# An antibody Fv against a LysR-type helix-turn-helix domain

The starting design was an antibody Fv positioned across a hydrophobic patch and its polar rim on the HTH lysR-type domain-containing protein of Veillonella seminalis. All structures were modelled, so every effect on binding reported here is a prediction rather than a measurement.

Target: MLNQLRYFLAVVKYHNFTEAAEVCHISQSAISQQIKALEQDLGVQLLSRQGRSFEMTAAGEMFYQRGL

Starting design: VH: QVQLVQSGGGVVQPGRSLKLSCLASGYTFTDNWINWVKQRPGRGLEWIGRIDPADGTTHYNQDFKDRFTISRDKSKNTLYLQMNSLRPEDTAVYYCARREIIGLQDWGQGTLVTVSS VL: DIQMTQSPSTLSASVGDRVTITCKASENILFLLSWYQQKPGKAPKLLIYGADILHTGVPSRFSGSGSGTDFTLTISSLQPDDFATYYCGQSKRRTGTFGQGTKVEVK

The two are predicted to dock like this:
């Protein structure tokens, strides 16, 4: 869970899945899948996606404010 | 205003089935997981399971998985708890609850199920 | 599964008292802990989520603290409306669990 939270924080920080994946040294598909798995484990959405863009949800903002 | 309006309870004999309903309104139905929670008279809260209304993915407490099924109907904005092979210890109030944040912020009013011979 | 243990099970208090309820998790749950209030015949009500975030509309006399395994709910000055049963609940695992409850009753 802590690693998945770090992936989420990177996606928000860079506002870009591809850049976050590069910084975290994993593929874009892998970082996307890890964030989806985190959301399923928590039972909430952290990101609201629209095509290539996204916004944080209320739960997402809570995790972002916490940082690591 | 978010509302979860519950229905479908009642008195039934052991071994029978009931289907509880939870009608959701005031938000986009597919955005949030809905949880089911059991509370026996004078007892604490017990988590049954949850559903993502977007794709129907479910998670269960293993104590309930063999007899209880959670489902939804997107066209009716309604969540369901199907309870089979009911036992006297299933006598309880059953709640549905919405999870948007890390917590259950909106709860239905509860539905009483009484299982007695 | 994660076990949540509350202390005390019952607490007698007077209006104006500072009330403290604890919740211990059987494993590290980070900050993924919520507190609920329930009155007889009513559904539970969310008070605190994320260990220390006050839910909208909840009076500021309620506060939460802790992380990891040890969590505390505090009522700084108990009011008549606060006599109720309180539950903690964890959100780290897919299978949600609640503490057994703490009844706060009139001394």
């Amino acid at each position: 869970m802590l690693n998945q939270l770090r992936y989420f924080l990177a996606v928000v920080k860079y506002h870009n899945f591809t850049e976050a994946a590069e910084v975290c040294h994993i593929s874009q598909s892998a970082i996307s899948q890890q964030i989806k798995a985190l959301e399923q484990d928590l039972g909430v959405q952290l990101l609201s996606r629209q095509g290539r863009s996204f916004e944080m949800t209320a739960a997402g903002e809570m995790f972002y404010q916490r940082g690591l | 205003q978010v509302q979860l309006v519950q229905s479908g309870g009642g008195v039934v004999q052991p071994g029978r089935s009931l289907k509880l309903s939870c009608l959701a309104s005031g938000y986009t139905f597919t955005d949030n997981w809905i949880n089911w929670v059991k509370q026996r008279p004078g007892r604490g809260l017990e988590w049954i399971g949850r559903i993502d209304p977007a794709d129907g993915t479910t998670h269960y407490n293993q104590d309930f998985k063999d007899r209880f099924t959670i489902s939804r109907d997107k066209s009716k904005n309604t969540l369901y708890l199907q309870m089979n092979s009911l036992r006297p210890e299933d006598t309880a109030v059953y709640y549905c609850a919405r999870r948007e944040i890390i917590g259950l912020q909106d709860w239905g009013q509860g539905t009483l199920v009484t299982v007695s011979s | 599964d994660i076990q949540m243990t509350q202390s005390p099970s019952t607490l007698s208090a007077s209006v104006g008292d500072r009330v403290t309820i604890t919740c211990k998790a059987s494993e590290n749950i980070l900050f993924l802990l919520s507190w609920y209030q329930q009155k007889p015949g009513k559904a539970p009500k969310l008070l605190i989520y994320g260990a220390d975030i006050l839910h909208t509309g909840v009076p500021s006399r309620f506060s939460g603290s802790g992380s990891g395994t040890d969590f505390t709910l505090t009522i700084s000055s108990l009011q008549p409306d606060d006599f109720a049963t309180y539950y903690c609940g964890q959100s780290k695992r897919r299978t949600g669990t609640f503490g057994q409850g703490t009844k706060v009753e009139v001394k």

Numbering is sequential along each chain; binder residues are marked VH or VL, and unmarked residues belong to the target. VH Ile102 rested on the patch formed by Leu42, Val44, Met62 and Phe63, with VL Phe31 alongside on Met62, Phe63 and Arg66. VH Trp33 covered Gln40 and Gly43, and VH Arg50 hydrogen-bonded to the backbone of Gln40 and Asp41. Salt bridges joined VL Asp52 to Arg66 and VL Arg94 to Asp41. Each candidate was made from the running best, initially this design, and compared with it.

## The VH face and the hydrophobic patch

The first candidate changed VH tryptophan 33 to isoleucine in CDR-H1, and predicted affinity fell. The indole had lain over Gln40 and Gly43, and a flat ring plausibly suits the backbone exposed at a glycine. The isoleucine variant could not be placed reliably, leaving its contacts uncertain.

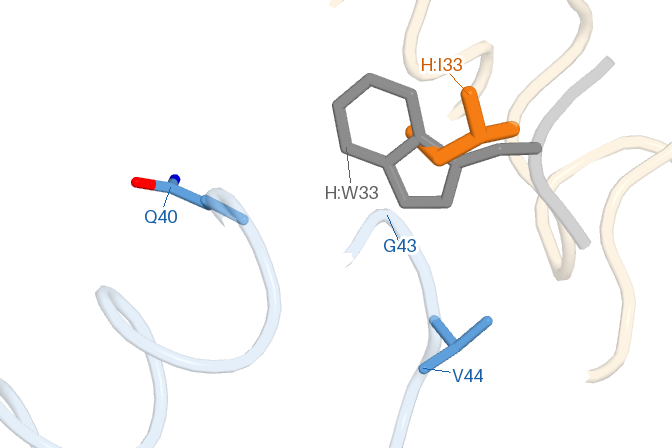
VH tryptophan 33 to isoleucine beside Gln40, Gly43 and Val44, with the old side chain gray, the new one orange and target residues blue. Only one of the repeated predictions is pictured each time, with dashes for its possible hydrogen bonds; some don't hold up in repeat predictions, and the text doesn't count them.

Mutating VH arginine 99 to phenylalanine in CDR-H3 left predicted binding about level. The ring met Gly43 and Val44 as arginine had, and VH Arg50 gained a hydrogen bond to the Leu42 backbone. Either side chain apparently covered this loop adequately, and arginine was retained.

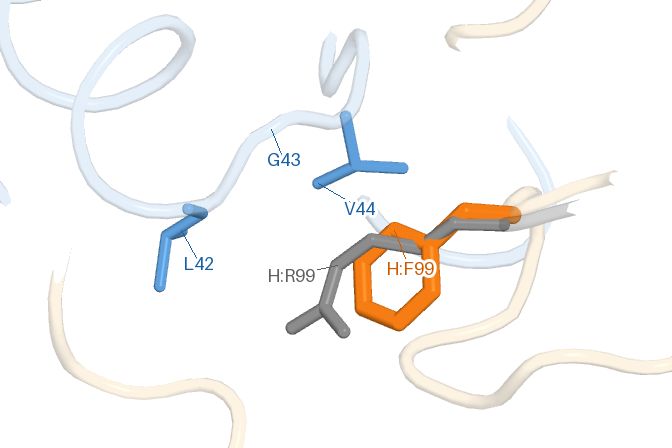
VH arginine 99 to phenylalanine beside Leu42, Gly43 and Val44.

The next candidate combined VH isoleucine 101 to leucine and isoleucine 102 to phenylalanine, both in CDR-H3, with VL arginine 93 to phenylalanine in CDR-L3. The modelled interface improved, and this became the running best. VH Phe102 added Ala59 to the isoleucine's contacts, VH Leu101 settled against Ala58, and VL residue 93 still only grazed Asp41. VH Thr30 and VH Asp52 gained hydrogen bonds to Gln45, although VL Leu32 withdrew from Leu42 and Phe63. Fuller coverage by CDR-H3 may have helped, but this comparison could not apportion credit.

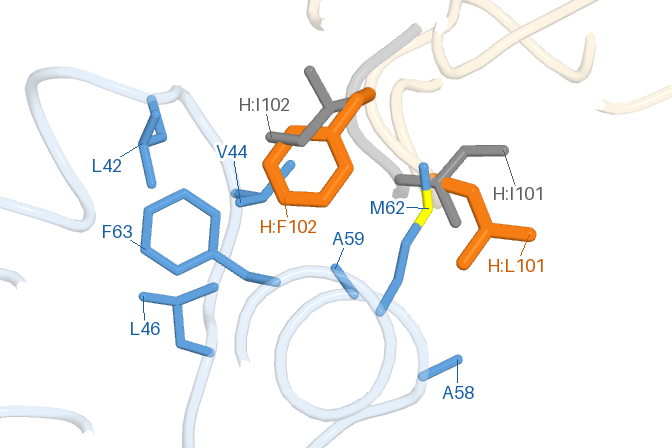
VH isoleucine 102 to phenylalanine and isoleucine 101 to leucine among Leu42, Val44, Ala58, Ala59, Met62 and Phe63.

Changing VL phenylalanine 31 to isoleucine in CDR-L1 brought a predicted loss. Isoleucine kept Arg66 but gave up Met62 and Phe63, and the hydrogen bond from the VL Gly50 backbone to Arg66 disappeared. The shorter side chain probably could not span this helix face.

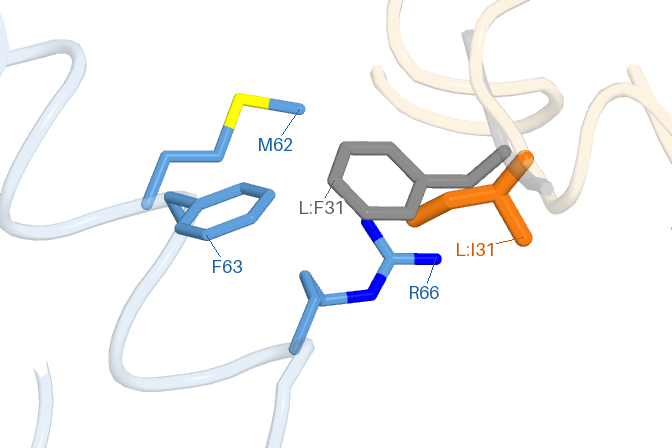
VL phenylalanine 31 to isoleucine beside Met62, Phe63 and Arg66.

## The loop from Gly43 to Gln45 and its surroundings

With VH aspartate 31 changed to asparagine in CDR-H1, predicted affinity held steady. Both residues merely brushed Gln45, so removing the charge seemed to matter little. The mutation was not kept.

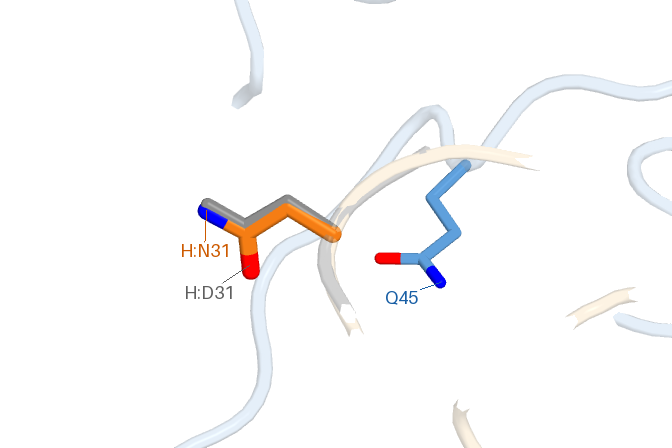
VH aspartate 31 to asparagine near Gln45.

A candidate carrying VH threonine 57 to isoleucine, VH arginine 99 to phenylalanine and VL leucine 32 to methionine was inferior by the computed score. In the running best, VH Arg99 now hydrogen-bonded to the backbone of Leu42 and Gly43, which phenylalanine cannot do, and the VH Asp52 bond to Gln45 also vanished. VL Met32 reached Leu42 and Phe63, while VH Ile57, in CDR-H2, stayed marginal to Gln40. The lost polar contacts may have outweighed the added packing, though no single mutation could be blamed.

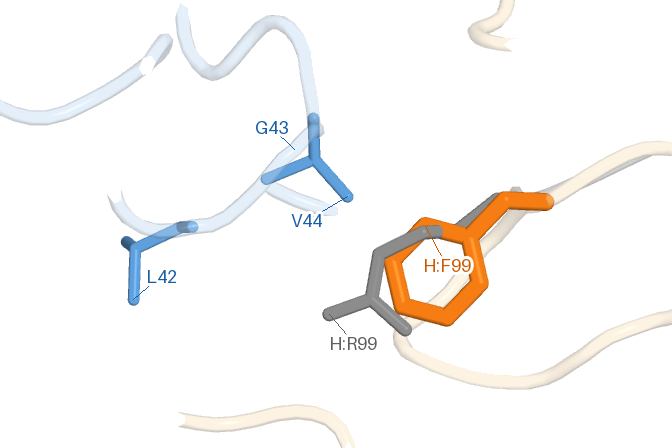
VH arginine 99 to phenylalanine beside Leu42, Gly43 and Val44.

Three VH mutations were then combined: threonine 30 to glutamine, alanine 54 to tyrosine and phenylalanine 102 to tyrosine. Predicted binding was weaker. VH Gln30 preserved the backbone bond to Gln45, which VH Tyr54 scarcely reached. VH Tyr102 hydrogen-bonded to the Ala59 backbone but lost Phe63. A hydroxyl may sit poorly in this nonpolar patch, although its effect was not isolated.

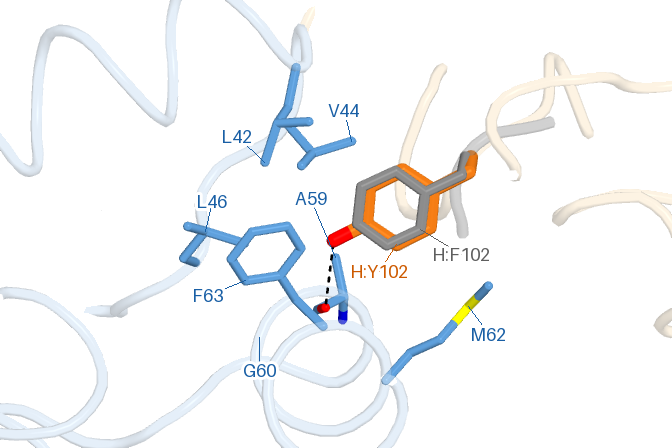
VH phenylalanine 102 to tyrosine among Leu42, Val44, Ala59, Met62 and Phe63.

Combining VH arginine 99 to proline with VL glycine 50 to glutamate and VL phenylalanine 93 to methionine produced a large predicted loss. No dependable binding arrangement emerged, so the cause remained uncertain. Proline cannot supply arginine's hydrogen bonds to Leu42 and Gly43, and glutamate might crowd CDR-L2 where the glycine backbone had met Arg66. VL Phe93 had been only loosely associated with Asp41.

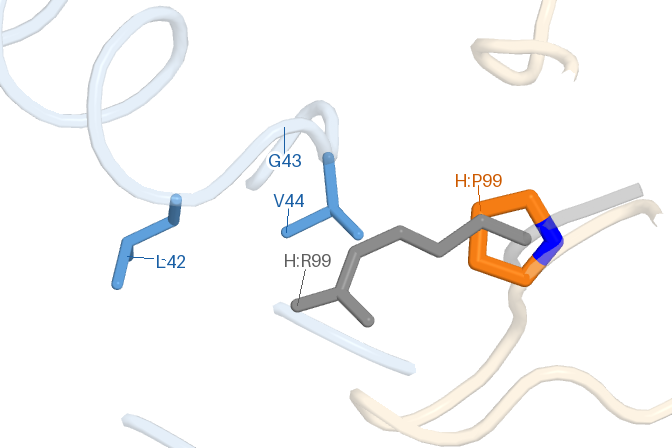
VH arginine 99 to proline beside Leu42, Gly43 and Val44.

## The flanks at Arg66 and Gln45

The mutation of VL phenylalanine 31 to tyrosine made no clear difference to predicted affinity. Tyrosine kept Met62 and Arg66 and hydrogen-bonded to the Gly67 backbone, but let go of Phe63. These changes may have offset each other, and the running best stood.

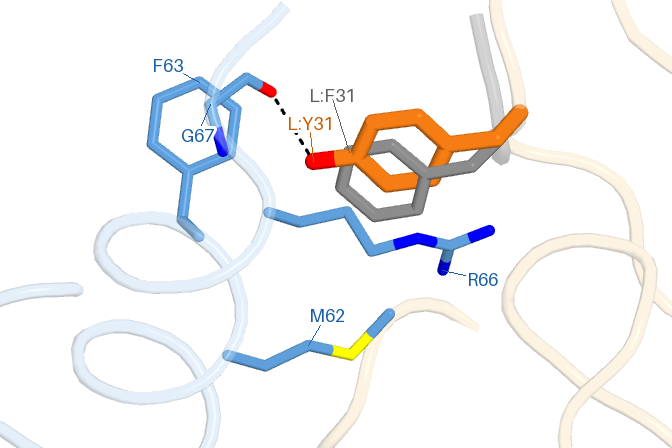
VL phenylalanine 31 to tyrosine beside Met62, Phe63, Arg66 and Gly67.

When VH aspartate 31 was changed to arginine, predicted affinity rose, and the candidate became the running best. Arginine, like aspartate, hardly engaged Gln45, so its direct contacts did not explain the gain. The only new contact was a distant hydrogen bond between the backbones of VL Phe93 and Asp41.

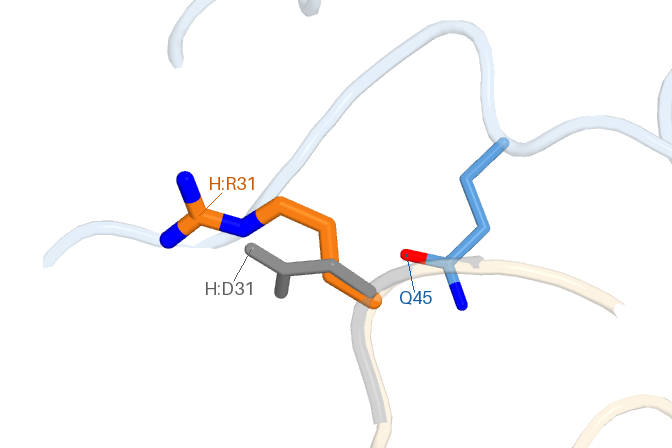
VH aspartate 31 to arginine near Gln45.

Changing VL isoleucine 53 to arginine in CDR-L2 left the computed score essentially unchanged. The contact with Met62 was lost, a positive charge came close to Arg66, and the VL Phe93 backbone bond lapsed. These contacts did not account for the tolerance, and isoleucine stayed.

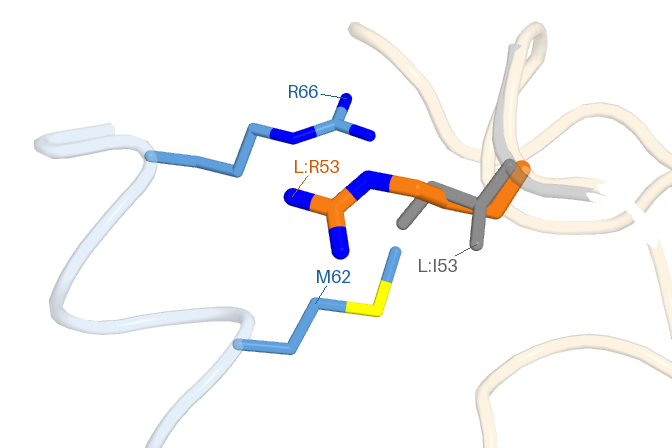
VL isoleucine 53 to arginine beside Met62 and Arg66.

## CDR-H3 and CDR-H2

Reverting VH phenylalanine 102 to isoleucine weakened predicted binding. Isoleucine held Val44, Met62 and Phe63 but missed Leu42 and Ala59; VH Leu101 also left Ala59, and hydrogen bonds to Gln45 and Asp41 were lost. This single mutation suggested that the ring had contributed to the earlier combined gain.

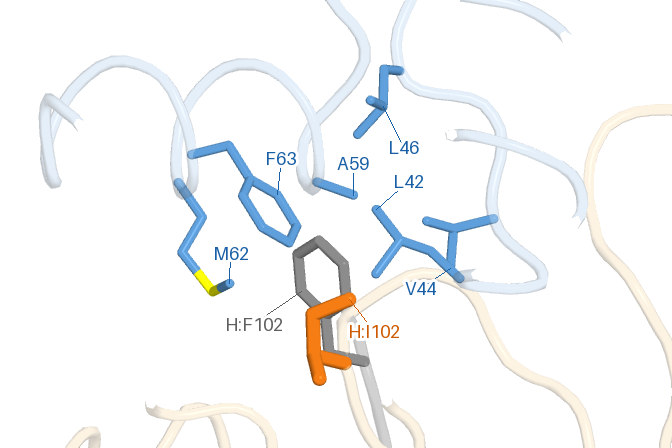
VH phenylalanine 102 to isoleucine among Leu42, Val44, Ala59, Met62 and Phe63.

After VH aspartate 52 was changed to arginine in CDR-H2, the modelled interface deteriorated. Aspartate had by now paired with Lys36 as well as hydrogen-bonding to Gln45, whereas arginine found no stable partner. VH Asp55 lost its own salt bridge to Lys36, and VH Thr30 its bond to Gln45. Charge reversal beside a lysine probably unsettled the whole network.

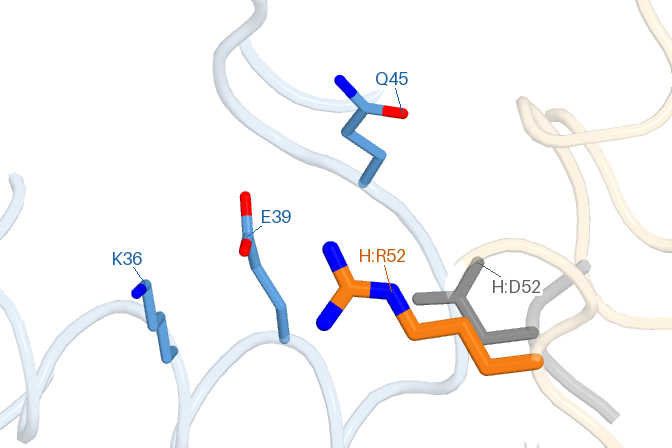
VH aspartate 52 to arginine near Lys36, Glu39 and Gln45.

Mutating VH leucine 101 to tyrosine lowered predicted affinity. Leucine had lain against Ala58 and Ala59; tyrosine exchanged Ala59 for Met62, which VL Phe31 then ceased to contact. The larger ring may have competed for surface that was already covered.

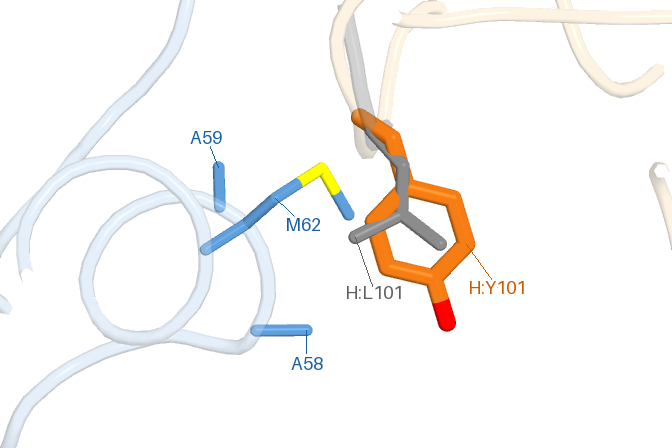
VH leucine 101 to tyrosine beside Ala58, Ala59 and Met62.

The candidate with VH phenylalanine 102 changed to methionine was inferior by the computed score. Methionine retained Leu42, Val44, Met62 and Phe63, but both it and VH Leu101 lost Ala59. As with isoleucine, hydrophobicity without the ring's breadth seemed insufficient.

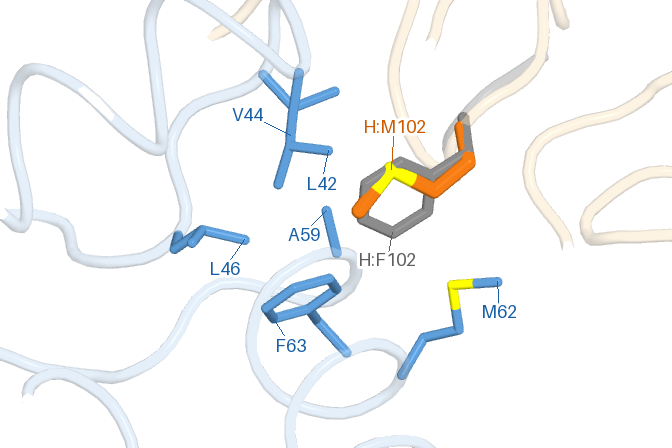
VH phenylalanine 102 to methionine among Leu42, Val44, Ala59, Met62 and Phe63.

## The VL loops and CDR-H1

Changing VL serine 91 to threonine in CDR-L3 gave a predicted loss. Both residues made only glancing contact with Asp41 and Leu42, and nothing else shifted at the interface to explain the result.

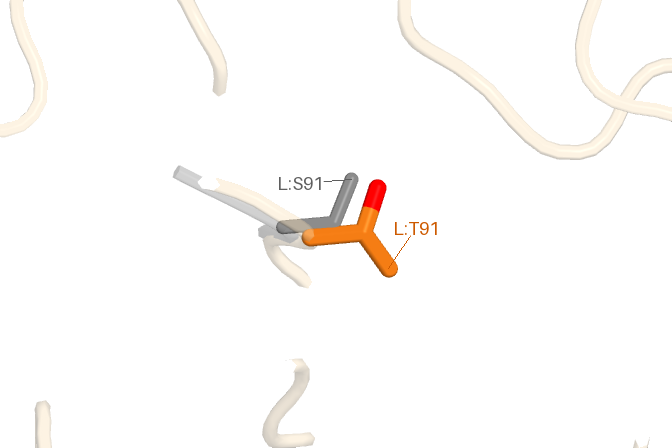
VL serine 91 to threonine, with no target residue close enough to be drawn.

With VL phenylalanine 31 changed to tryptophan, predicted binding was stronger, and this became the running best. The indole kept Met62, Phe63 and Arg66 while hydrogen-bonding to the Gly67 backbone. It appeared to unite the coverage of phenylalanine with the polar contact of tyrosine, whereas isoleucine had offered neither.

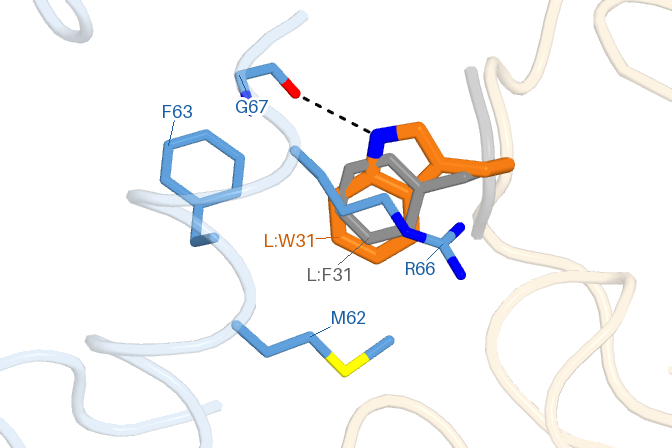
VL phenylalanine 31 to tryptophan beside Met62, Phe63, Arg66 and Gly67.

Mutating VH tryptophan 33 to glycine caused predicted affinity to fall sharply. Contact with Gln40, Gly43 and Val44 disappeared, together with the VH Arg50 bond to Asp41 and the VH Asp52 links to Lys36 and Gln45. The indole therefore seemed both to cover the target and to support neighbouring polar contacts, consistent with the loss predicted for isoleucine.

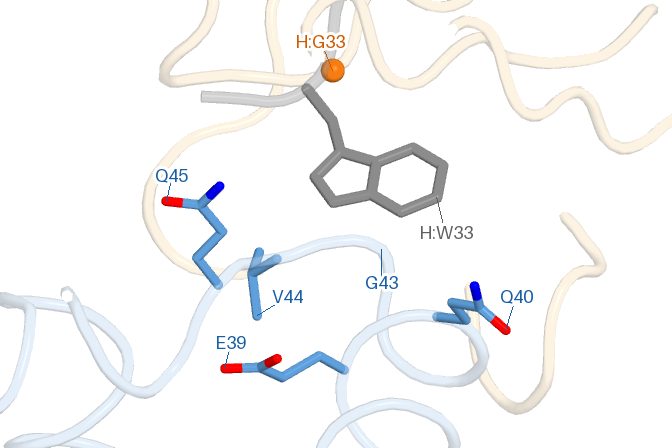
VH tryptophan 33 to glycine near Glu39, Gln40, Gly43, Val44 and Gln45.

## The assembled interface

The best design overall carried VH Arg31, Leu101 and Phe102 together with VL Trp31 and Phe93. It showed a large predicted gain over the start, and its interface was modelled with confidence.

Final design: VH: QVQLVQSGGGVVQPGRSLKLSCLASGYTFTRNWINWVKQRPGRGLEWIGRIDPADGTTHYNQDFKDRFTISRDKSKNTLYLQMNSLRPEDTAVYYCARRELFGLQDWGQGTLVTVSS VL: DIQMTQSPSTLSASVGDRVTITCKASENILWLLSWYQQKPGKAPKLLIYGADILHTGVPSRFSGSGSGTDFTLTISSLQPDDFATYYCGQSKFRTGTFGQGTKVEVK

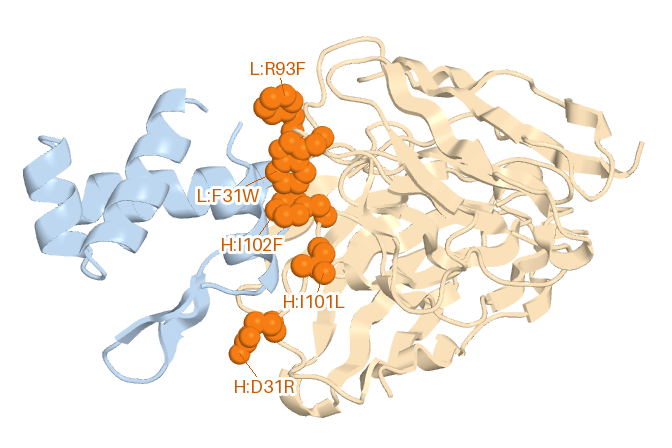
The final complex, with the target pale blue, the binder pale orange and side chains that differ from the start as orange spheres.

The predictions favoured an aromatic centre: phenylalanine at VH 102 for Leu42, Val44, Ala59, Met62 and Phe63, tryptophan at VH 33 over Gln40, Gly43 and Val44, and tryptophan at VL 31 reaching from Met62 to the Gly67 backbone. Leucine suited VH 101 beside Ala58, and arginine was preferred at VH 31 for reasons that remained unclear.

Around this centre, the favoured design offered acidic side chains to the target's bases, with VH Asp52 and Asp55 facing Lys36 and VL Asp52 facing Arg66. VL Arg94 paired with Asp41, while VH Arg50 and Arg99 bonded to the backbone from Gln40 to Gly43. Of these polar positions, only VH 52 showed a predicted loss when mutated alone. The predictions argued against replacing the central rings with smaller or aliphatic side chains, reversing the charge at VH 52, or introducing tyrosine at VH 101 or threonine at VL 91.